Changing an antibody against ribosomal protein bS6

The target is bS6, a protein of the small ribosomal subunit, from Spirochaetaceae. The binder is an antibody Fv, with heavy (HC) and light (LC) chains each numbered sequentially.

Target: MRTYEAACVFKAEEEKYQASREEVLKVLKELGAESIKEHDMAVRTLAYQIEGELQAHYLVFEFKMDPASAHQIEDRVKYFDDLLRILVTRQDD

Starting design: VH: EVQLVESGGGLVQPGGSLRLSCAASGFTLSSYLMHWVRQAPGKGLEWVAGIYAPSSYTYYADSVKGRFTISADTSKNTAYLQMNSLRAEDTAVYYCARENFSQGSPLDYWGQGTLVTVSS VL: DIQMTQSPSSLSASVGDRVTITCRASQFDILGPVAWYQQKPGKAPKLLIYGASNLQSGVPSRFSGSGSGTDFTLTISSLQPEDFATYYCQQSLFFRGTFGQGTKVEIK

Computed backbone of the complex, before any changes:
Amino acid sequence: MRTYEAACVFKAEEEKYQASREEVLKVLKELGAESIKEHDMAVRTLAYQIEGELQAHYLVFEFKMDPASAHQIEDRVKYFDDLLRILVTRQDD
Amino acid sequence: EVQLVESGGGLVQPGGSLRLSCAASGFTLSSYLMHWVRQAPGKGLEWVAGIYAPSSYTYYADSVKGRFTISADTSKNTAYLQMNSLRAEDTAVYYCARENFSQGSPLDYWGQGTLVTVSS
Amino acid sequence: DIQMTQSPSSLSASVGDRVTITCRASQFDILGPVAWYQQKPGKAPKLLIYGASNLQSGVPSRFSGSGSGTDFTLTISSLQPEDFATYYCQQSLFFRGTFGQGTKVEIK
Repeated sequence: MRTYEAACVFKAEEEKYQASREEVLKVLKELGAESIKEHDMAVRTLAYQIEGELQAHYLVFEFKMDPASAHQIEDRVKYFDDLLRILVTRQDD
Repeated sequence: EVQLVESGGGLVQPGGSLRLSCAASGFTLSSYLMHWVRQAPGKGLEWVAGIYAPSSYTYYADSVKGRFTISADTSKNTAYLQMNSLRAEDTAVYYCARENFSQGSPLDYWGQGTLVTVSS
Repeated sequence: DIQMTQSPSSLSASVGDRVTITCRASQFDILGPVAWYQQKPGKAPKLLIYGASNLQSGVPSRFSGSGSGTDFTLTISSLQPEDFATYYCQQSLFFRGTFGQGTKVEIK
């Protein structure tokens, strides 16, 4: 079990944000995430338009997970339409 | 007017500790990301750490992770950088800077810096 | 992490010259803001350009930014005496900032 962060960029529209946030959270739980914390980083203006979006809702999940499972997160969520970007990083060295 | 004032720099021996402060005025610290950026003598800018106080999210450059801790006291409108296990390569002017979400996240205001010298 | 490479490392120019500084990111990141900063000796950096091409309030119109993908440019259309400084580009990936190594603009 290692400490990870999943930095997520969601569409800013509230219903889409909440639904896609729950989808990512479900994937994290299915992959065995423990001690999940959420850091709401607010809606931000994007430097570039992404898929027609000028703003996005940034959220960081912090959790513990087995490294092999953590490597599957990005593939499991890559087709979520309302998740614009994700970056998974390990925090404990 | 927006102002950031760093303090707490000085001379310290290797392995020592130092705490920097960044007093903010003209805006509410809890409404922005706050960063520390350092510059070694004659060298370029190096990002060190950041904090978004409302979500308690902190993040660090690999070069300082485990040795430095960024924090904020929103009641004092002040950010801090606790620096432990200091090394000669940490010698630099330390700037605090504010990140503006509505401009695509540039560092729009900077303090004038505080010098940290790590020397035996 | 994104690496930012500025070119040139330094240049000499005369008042009135057109100056161009380039910045190349090691990878494309559509989320990363591109910003340019000016730093004079003994002073803190000052924001000039944000979002690759937007002029910060109070910055003279002789400064302009352009670029997309991995290649970005800062241009000073007619160099003034107060523009002799060091310039830095920056791009962020998920709150982590990366600066170019700087370009020093000196009087010829």

Residues marked HC or LC belong to the antibody, and unmarked ones to the target. HC Tyr52, HC Ser55 and HC Tyr57 sit on the strands around His39 and Met41, while HC Glu99 forms a salt bridge with Arg44. LC Phe94 and LC Phe95 lie on the sheet, and LC Ile30 and LC Leu31 reach the loop at Ile50.

All structures and outcomes here are model predictions, untested by experiment. Each candidate is built on, and compared with, the best design so far, called the reference.

1. Keep, cut or indifferent: glycine in place of HC Ser55, serine in place of HC Phe101, leucine in place of LC Ile30 and alanine in place of LC Gly32? Cut; predicted binding worsens. HC Gly55 loses the hydrogen bond to His39 and the packing on Asp40, and LC Leu30 holds Ile50 but not Tyr48. Either loss could contribute.

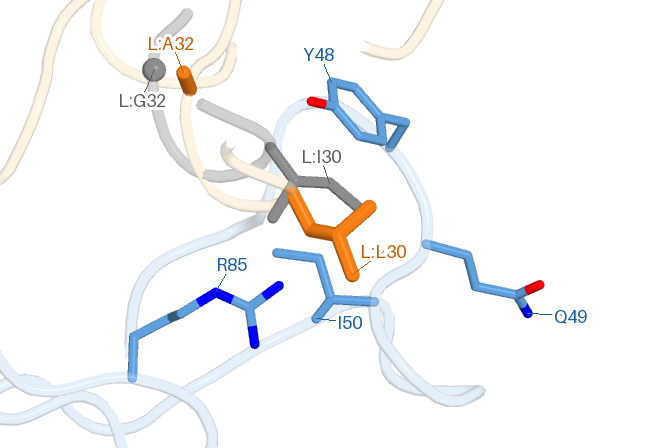
LC Leu30 and LC Ala32 near Tyr48 and Ile50, with old side chains gray, new ones orange and target residues blue. Here and below, any dashes link polar atoms that lie close in one sampled model; the text goes by what most predictions agree on, which may be fewer bonds.

2. Does binding rise with methionine in place of HC Ser55, isoleucine in place of HC Ser102, glutamate in place of LC Leu31 and methionine in place of LC Leu93? It doesn't; it is predicted to fall sharply. No reliable pose emerges. LC Leu31 packs on Val9, Ile50 and Arg85 in the reference, and a charge may suit that partly greasy spot poorly.

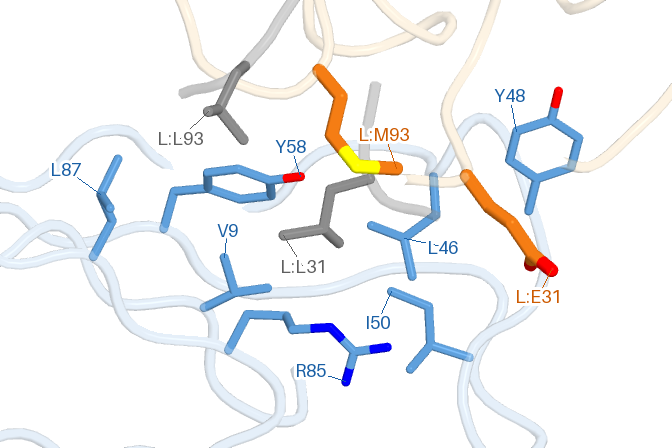
LC Glu31 and LC Met93, overlaid on the reference pose near Val9, Ile50 and Leu87.

3. Should histidine in place of HC Tyr52, phenylalanine in place of LC Ile30, isoleucine in place of LC Leu93 and valine in place of LC Phe94 go into affinity maturation? No; together they seem to undermine predicted binding badly. LC Val94 keeps Ala7 but loses Val9 and Leu87, and LC Ile93 only grazes Leu87. Thinner hydrophobic cover may outweigh the new backbone hydrogen bond from LC Phe30 to Tyr48.

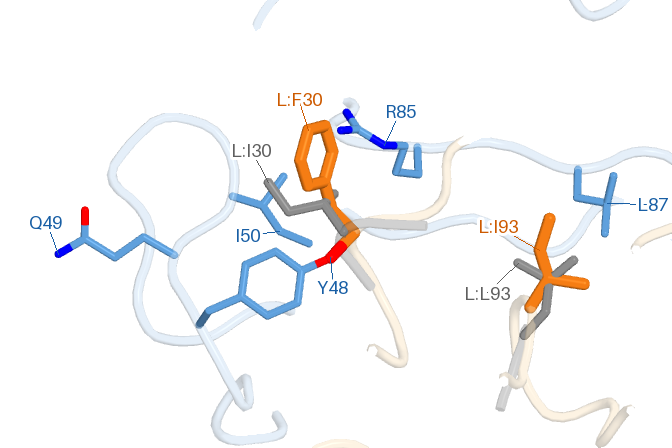
LC Phe30 and LC Ile93 with Tyr48, Ile50, Arg85 and Leu87.

4. How does valine in place of HC Thr58 compare with the reference? It matches closely in predicted affinity. Neither side chain holds a steady target contact, and the threonine stays.

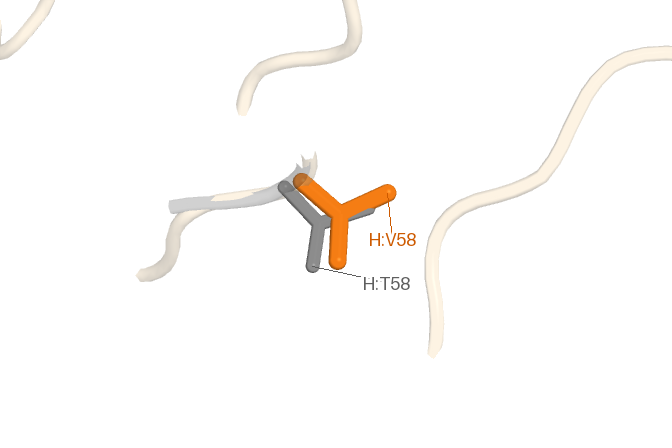
HC Val58, with no target residue close enough to draw.

5. What's the effect of proline in place of HC Gly104? Positive, the prediction says. The glycine only brushes Thr45 and Ala47, whereas proline packs on Leu46 and Ala47. Its ring offers nonpolar surface and may stiffen the antibody's loop. This becomes the reference.

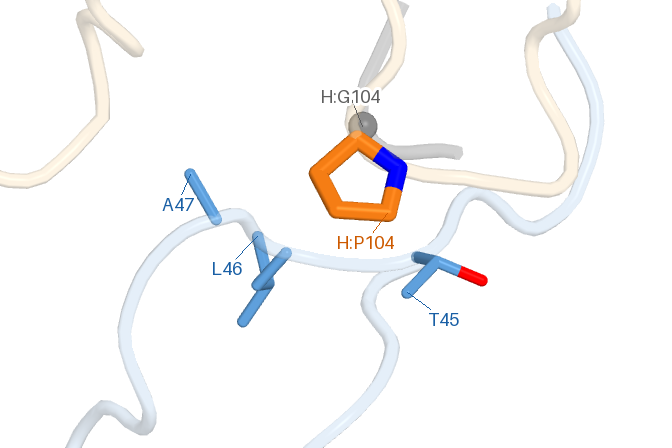
HC Pro104 beside Thr45, Leu46 and Ala47.

6. Does alanine in place of HC Leu33 improve recognition? No, modelled recognition worsens greatly. The leucine's packing on Arg44 disappears, HC Ser55 lets go of His39, and HC Pro104 trades Ala47 for Arg44. In this setting, the smaller side chain appears to unsettle its neighbours.

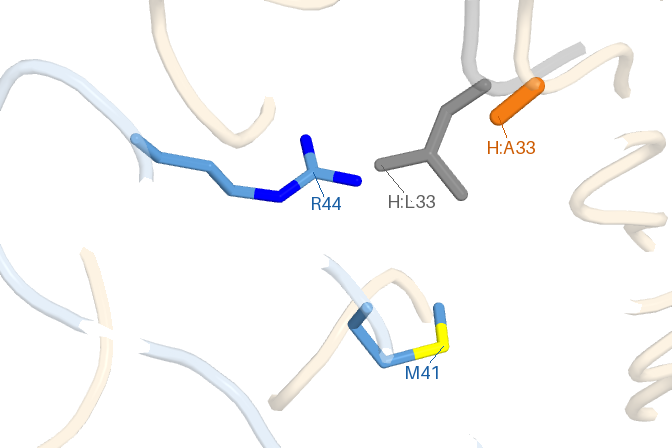
HC Ala33 with Met41 and Arg44.

7. What's the call on isoleucine in place of HC Tyr57? Cut; predicted binding is far worse. Isoleucine still packs on His39, Met41 and Val60, but loses both the hydrogen bond and the packing with Glu5. Hydrophobic bulk alone seems insufficient here.

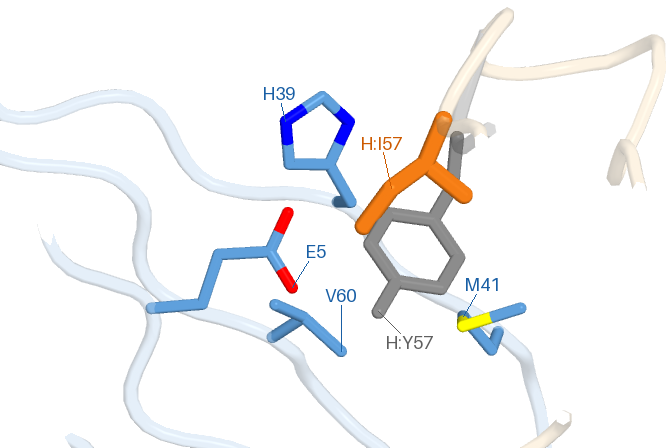
HC Ile57 with Glu5, His39, Met41 and Val60.

8. Does glycine in place of HC Phe101 raise binding? It doesn't; predicted binding is about flat. Packing on Arg44 and a backbone hydrogen bond with Thr45 vanish, and LC Ile30 loses its contacts. New hydrogen bonds from HC Lys65 to Gln91 may compensate. The reference stands.

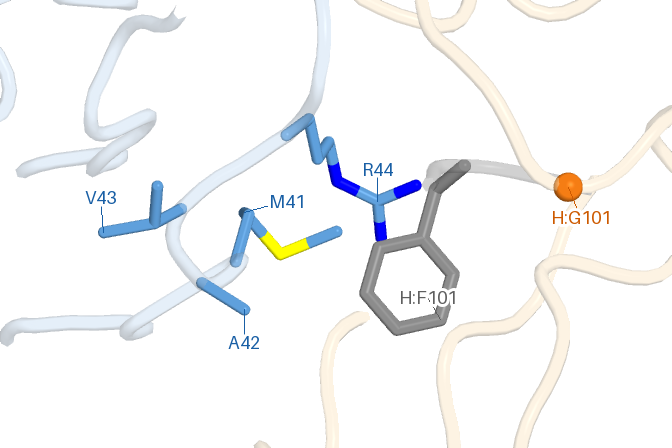
HC Gly101 beside the stretch from Met41 to Arg44.

9. Should we advance lysine in place of HC Tyr57, alanine in place of HC Phe101, tyrosine in place of LC Ile30 and histidine in place of LC Phe94? No; they seem to weaken computed binding severely. HC Lys57 forms a salt bridge with Glu5 but gives up Val60, while LC His94 loses Val9 and LC Tyr30 loses Tyr48. The charge pair apparently cannot offset the combined losses.

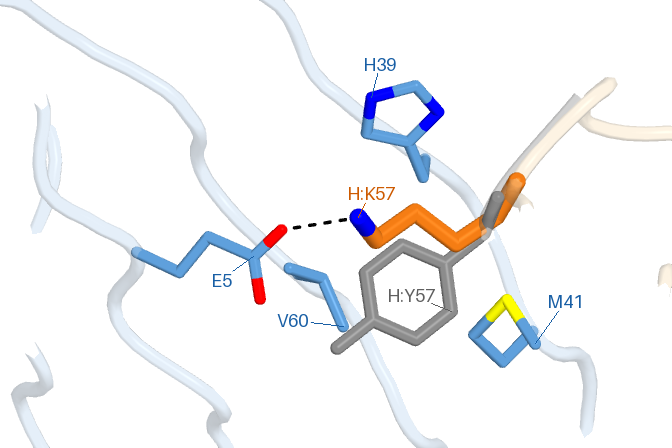
HC Lys57 with Glu5, His39, Met41 and Val60.

10. How does a candidate fare with alanine in place of HC Leu33, aspartate in place of HC Ser56, alanine in place of LC Gly32 and asparagine in place of LC Pro33? It outperforms the reference in predicted affinity, and all four changes carry forward. HC Ala33 again loses Arg44, HC Asp56 only skims His39, LC Ala32 brushes Ala47 and Tyr48, and LC Asn33 keeps the packing on Ala47. HC Tyr52 gains Ala42. These modest shifts don't explain the result or single out a change, but HC Ala33, costly alone, is tolerated in this company.

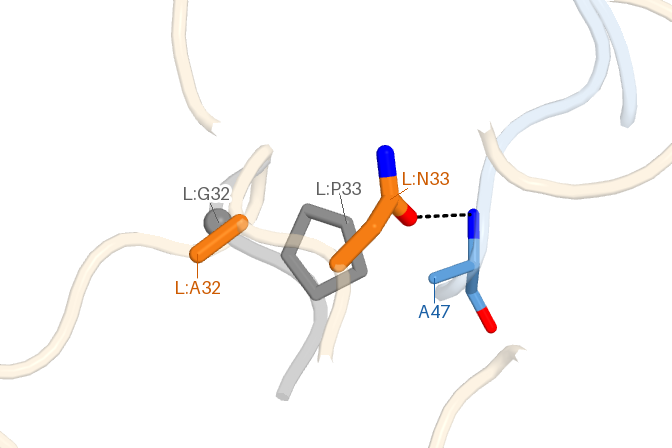
LC Asn33 and LC Ala32 beside Ala47.

11. What's the effect of lysine in place of HC Tyr52, leucine in place of HC Gln103, aspartate in place of LC Phe94 and glutamine in place of LC Phe95? Negative, and strongly so in the prediction. The candidate finds no dependable pose. Three aromatics that covered residues such as Met41, Val60 and Leu87 become polar or charged, plausibly stripping the interface's hydrophobic core.

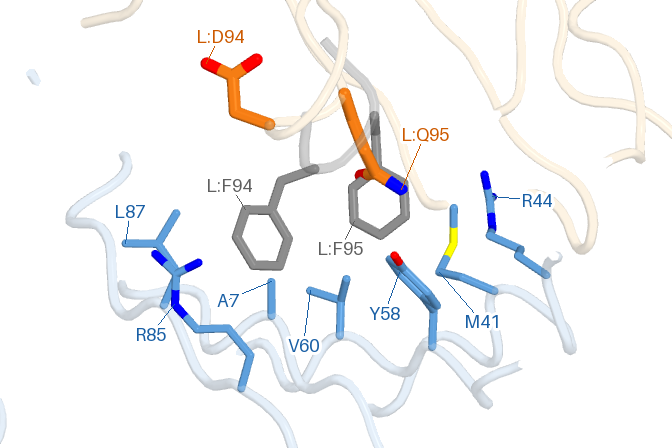
LC Gln95 and LC Asp94, overlaid on the reference pose near Met41, Val60 and Leu87.

12. Does aspartate in place of HC Ser102 give better recognition? No, predicted recognition is much worse. The serine's backbone hydrogen bond to Thr45 fades to a faint touch, and LC Ile30 leaves Tyr48 and Ile50. The charge may disturb how the loop sits.

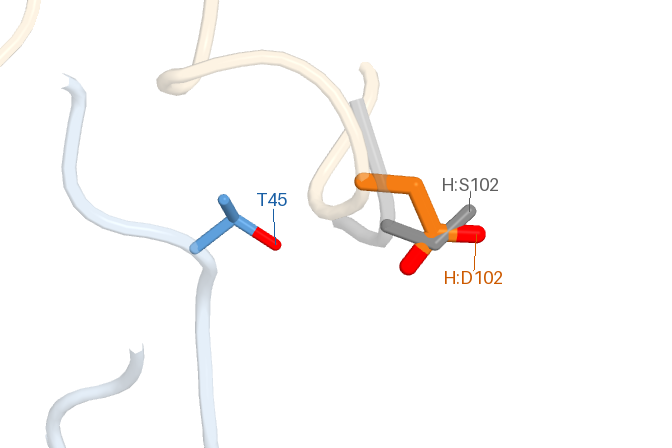
HC Asp102 next to Thr45.

13. Keep or cut threonine in place of HC Tyr52, glycine in place of HC Asp56, leucine in place of HC Phe101 and tyrosine in place of LC Phe28? Cut; modelled binding drops steeply. HC Thr52 and HC Leu101 both lose Ala42, and the latter's bond with Thr45 goes. The pose shifts, and although LC Tyr28 reaches Leu87, HC Ser55 leaves His39.

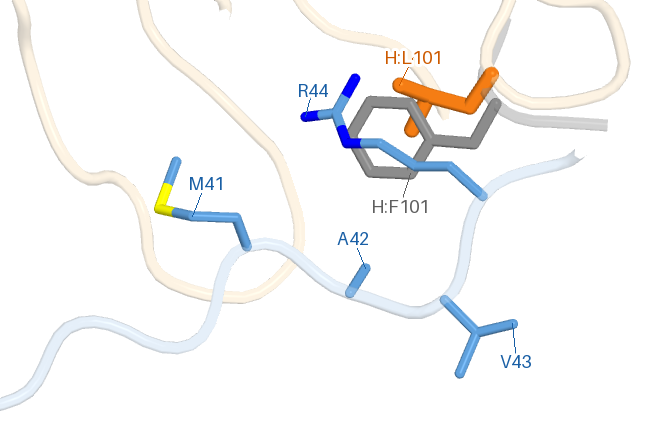
HC Leu101 alongside Met41, Ala42, Val43 and Arg44.

14. Does glycine in place of HC Pro104 raise binding? It doesn't; it lowers predicted binding substantially. Packing on Thr45, Leu46 and Ala47 dwindles to glancing contact, and LC Ile30 loses its hold. This reversal of candidate 5 supports the proline's value in a second setting.

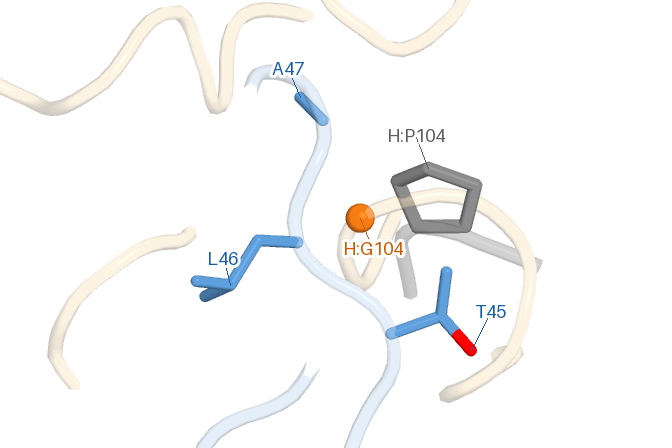
HC Gly104 beside Thr45, Leu46 and Ala47.

15. Should glycine in place of HC Asp56, leucine in place of HC Phe101, alanine in place of LC Phe28 and isoleucine in place of LC Phe95 go forward? No; they seem to erode predicted binding heavily. LC Phe95 spans Met41, Arg44, Tyr58 and Val60, whereas isoleucine scarcely reaches Met41. HC Leu101 also loses most of its contact, so the cost may be shared.

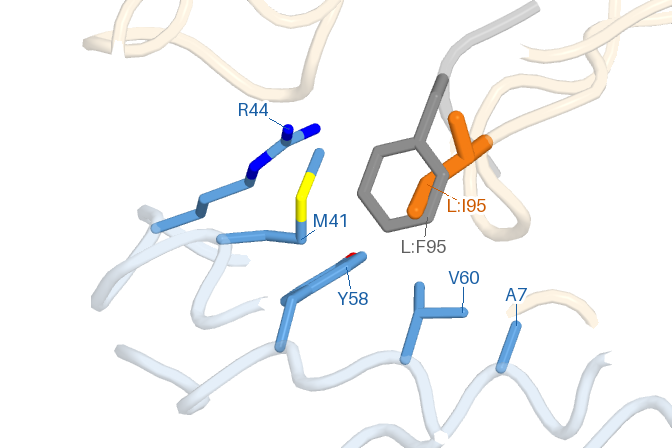
LC Ile95 with Met41, Arg44, Tyr58 and Val60.

16. How does lysine in place of LC Phe95 measure up? It falls short of the reference in predicted affinity. Lysine trades the ring's packing for a salt bridge with Glu5. LC Phe94 takes over Met41 and Val60 but abandons Val9 and Leu87, suggesting that one ring cannot cover both patches.

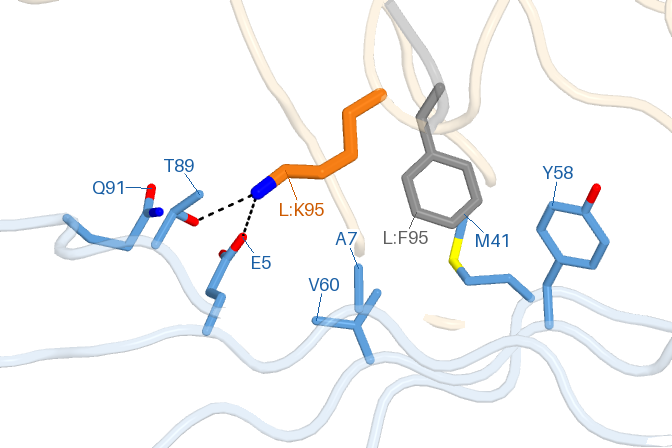
LC Lys95 with Glu5, Met41, Tyr58 and Val60.

17. What's the effect of alanine in place of HC Pro106? Negative, as modelled. Neither residue steadily touches the target, yet HC Phe101 loses Ala42 and Arg44, and HC Tyr52 loses Ala42. The proline may shape the loop from behind.

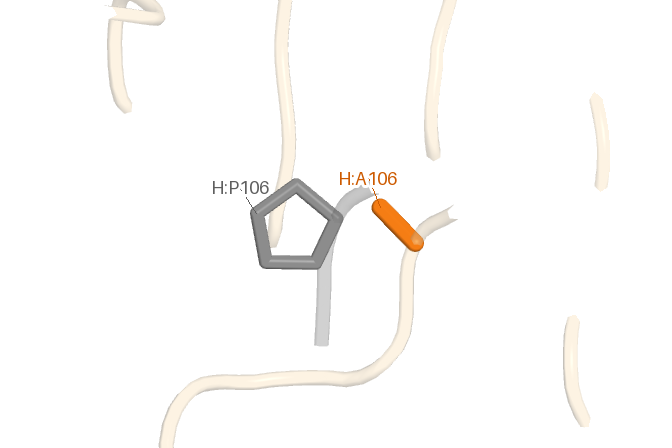
HC Ala106, with no target residue near enough to show.

18. Is recognition improved by aspartate in place of HC Tyr52, tyrosine in place of HC Asp56, arginine in place of HC Ser105 and tyrosine in place of LC Phe95? No, it is predicted to worsen greatly. HC Asp52 gains a salt bridge with Arg44 and HC Arg105 reaches Tyr58, but the pose moves. LC Tyr95 keeps only Met41, and HC Ser55 loses His39 and Asp40.

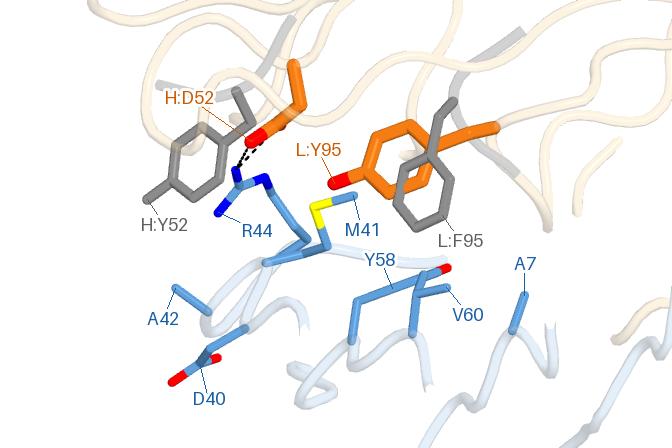
LC Tyr95 and HC Asp52 with Met41, Arg44, Tyr58 and Val60.

The best design is candidate 10, which inherits HC Pro104 from candidate 5. It is predicted to bind far better than the start, with a confidently modelled interface.

Final design: VH: EVQLVESGGGLVQPGGSLRLSCAASGFTLSSYAMHWVRQAPGKGLEWVAGIYAPSDYTYYADSVKGRFTISADTSKNTAYLQMNSLRAEDTAVYYCARENFSQPSPLDYWGQGTLVTVSS VL: DIQMTQSPSSLSASVGDRVTITCRASQFDILANVAWYQQKPGKAPKLLIYGASNLQSGVPSRFSGSGSGTDFTLTISSLQPEDFATYYCQQSLFFRGTFGQGTKVEIK

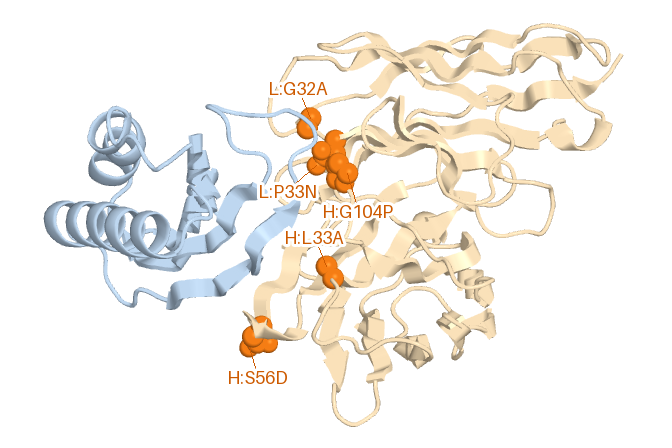
The final complex, with the target pale blue, the antibody pale orange and changed side chains as orange spheres.

So what does bS6 want? The predictions favor aromatic cover on its sheet: LC Phe95 over Met41, Tyr58 and Val60, and HC Tyr57 both packing and hydrogen bonding to Glu5. LC Phe94 over Val9 and Leu87 and HC Tyr52 over Met41 fit this picture, though they are changed only in groups. Along the stretch from Thr45 to Ala47, the predictions favor proline at HC 104 and serine over aspartate at HC 102, with HC Pro106 in support. The best design also keeps HC Ser55 at His39, HC Glu99 at Arg44, and aliphatic LC Ile30 and LC Leu31 at Ile50.

The predictions disfavor trading those aromatics for smaller or charged side chains, even when a salt bridge results. They also caution against judging by contacts alone: HC Phe101 can go at little apparent cost, while the effect of HC Ala33 seems to depend on what changes with it.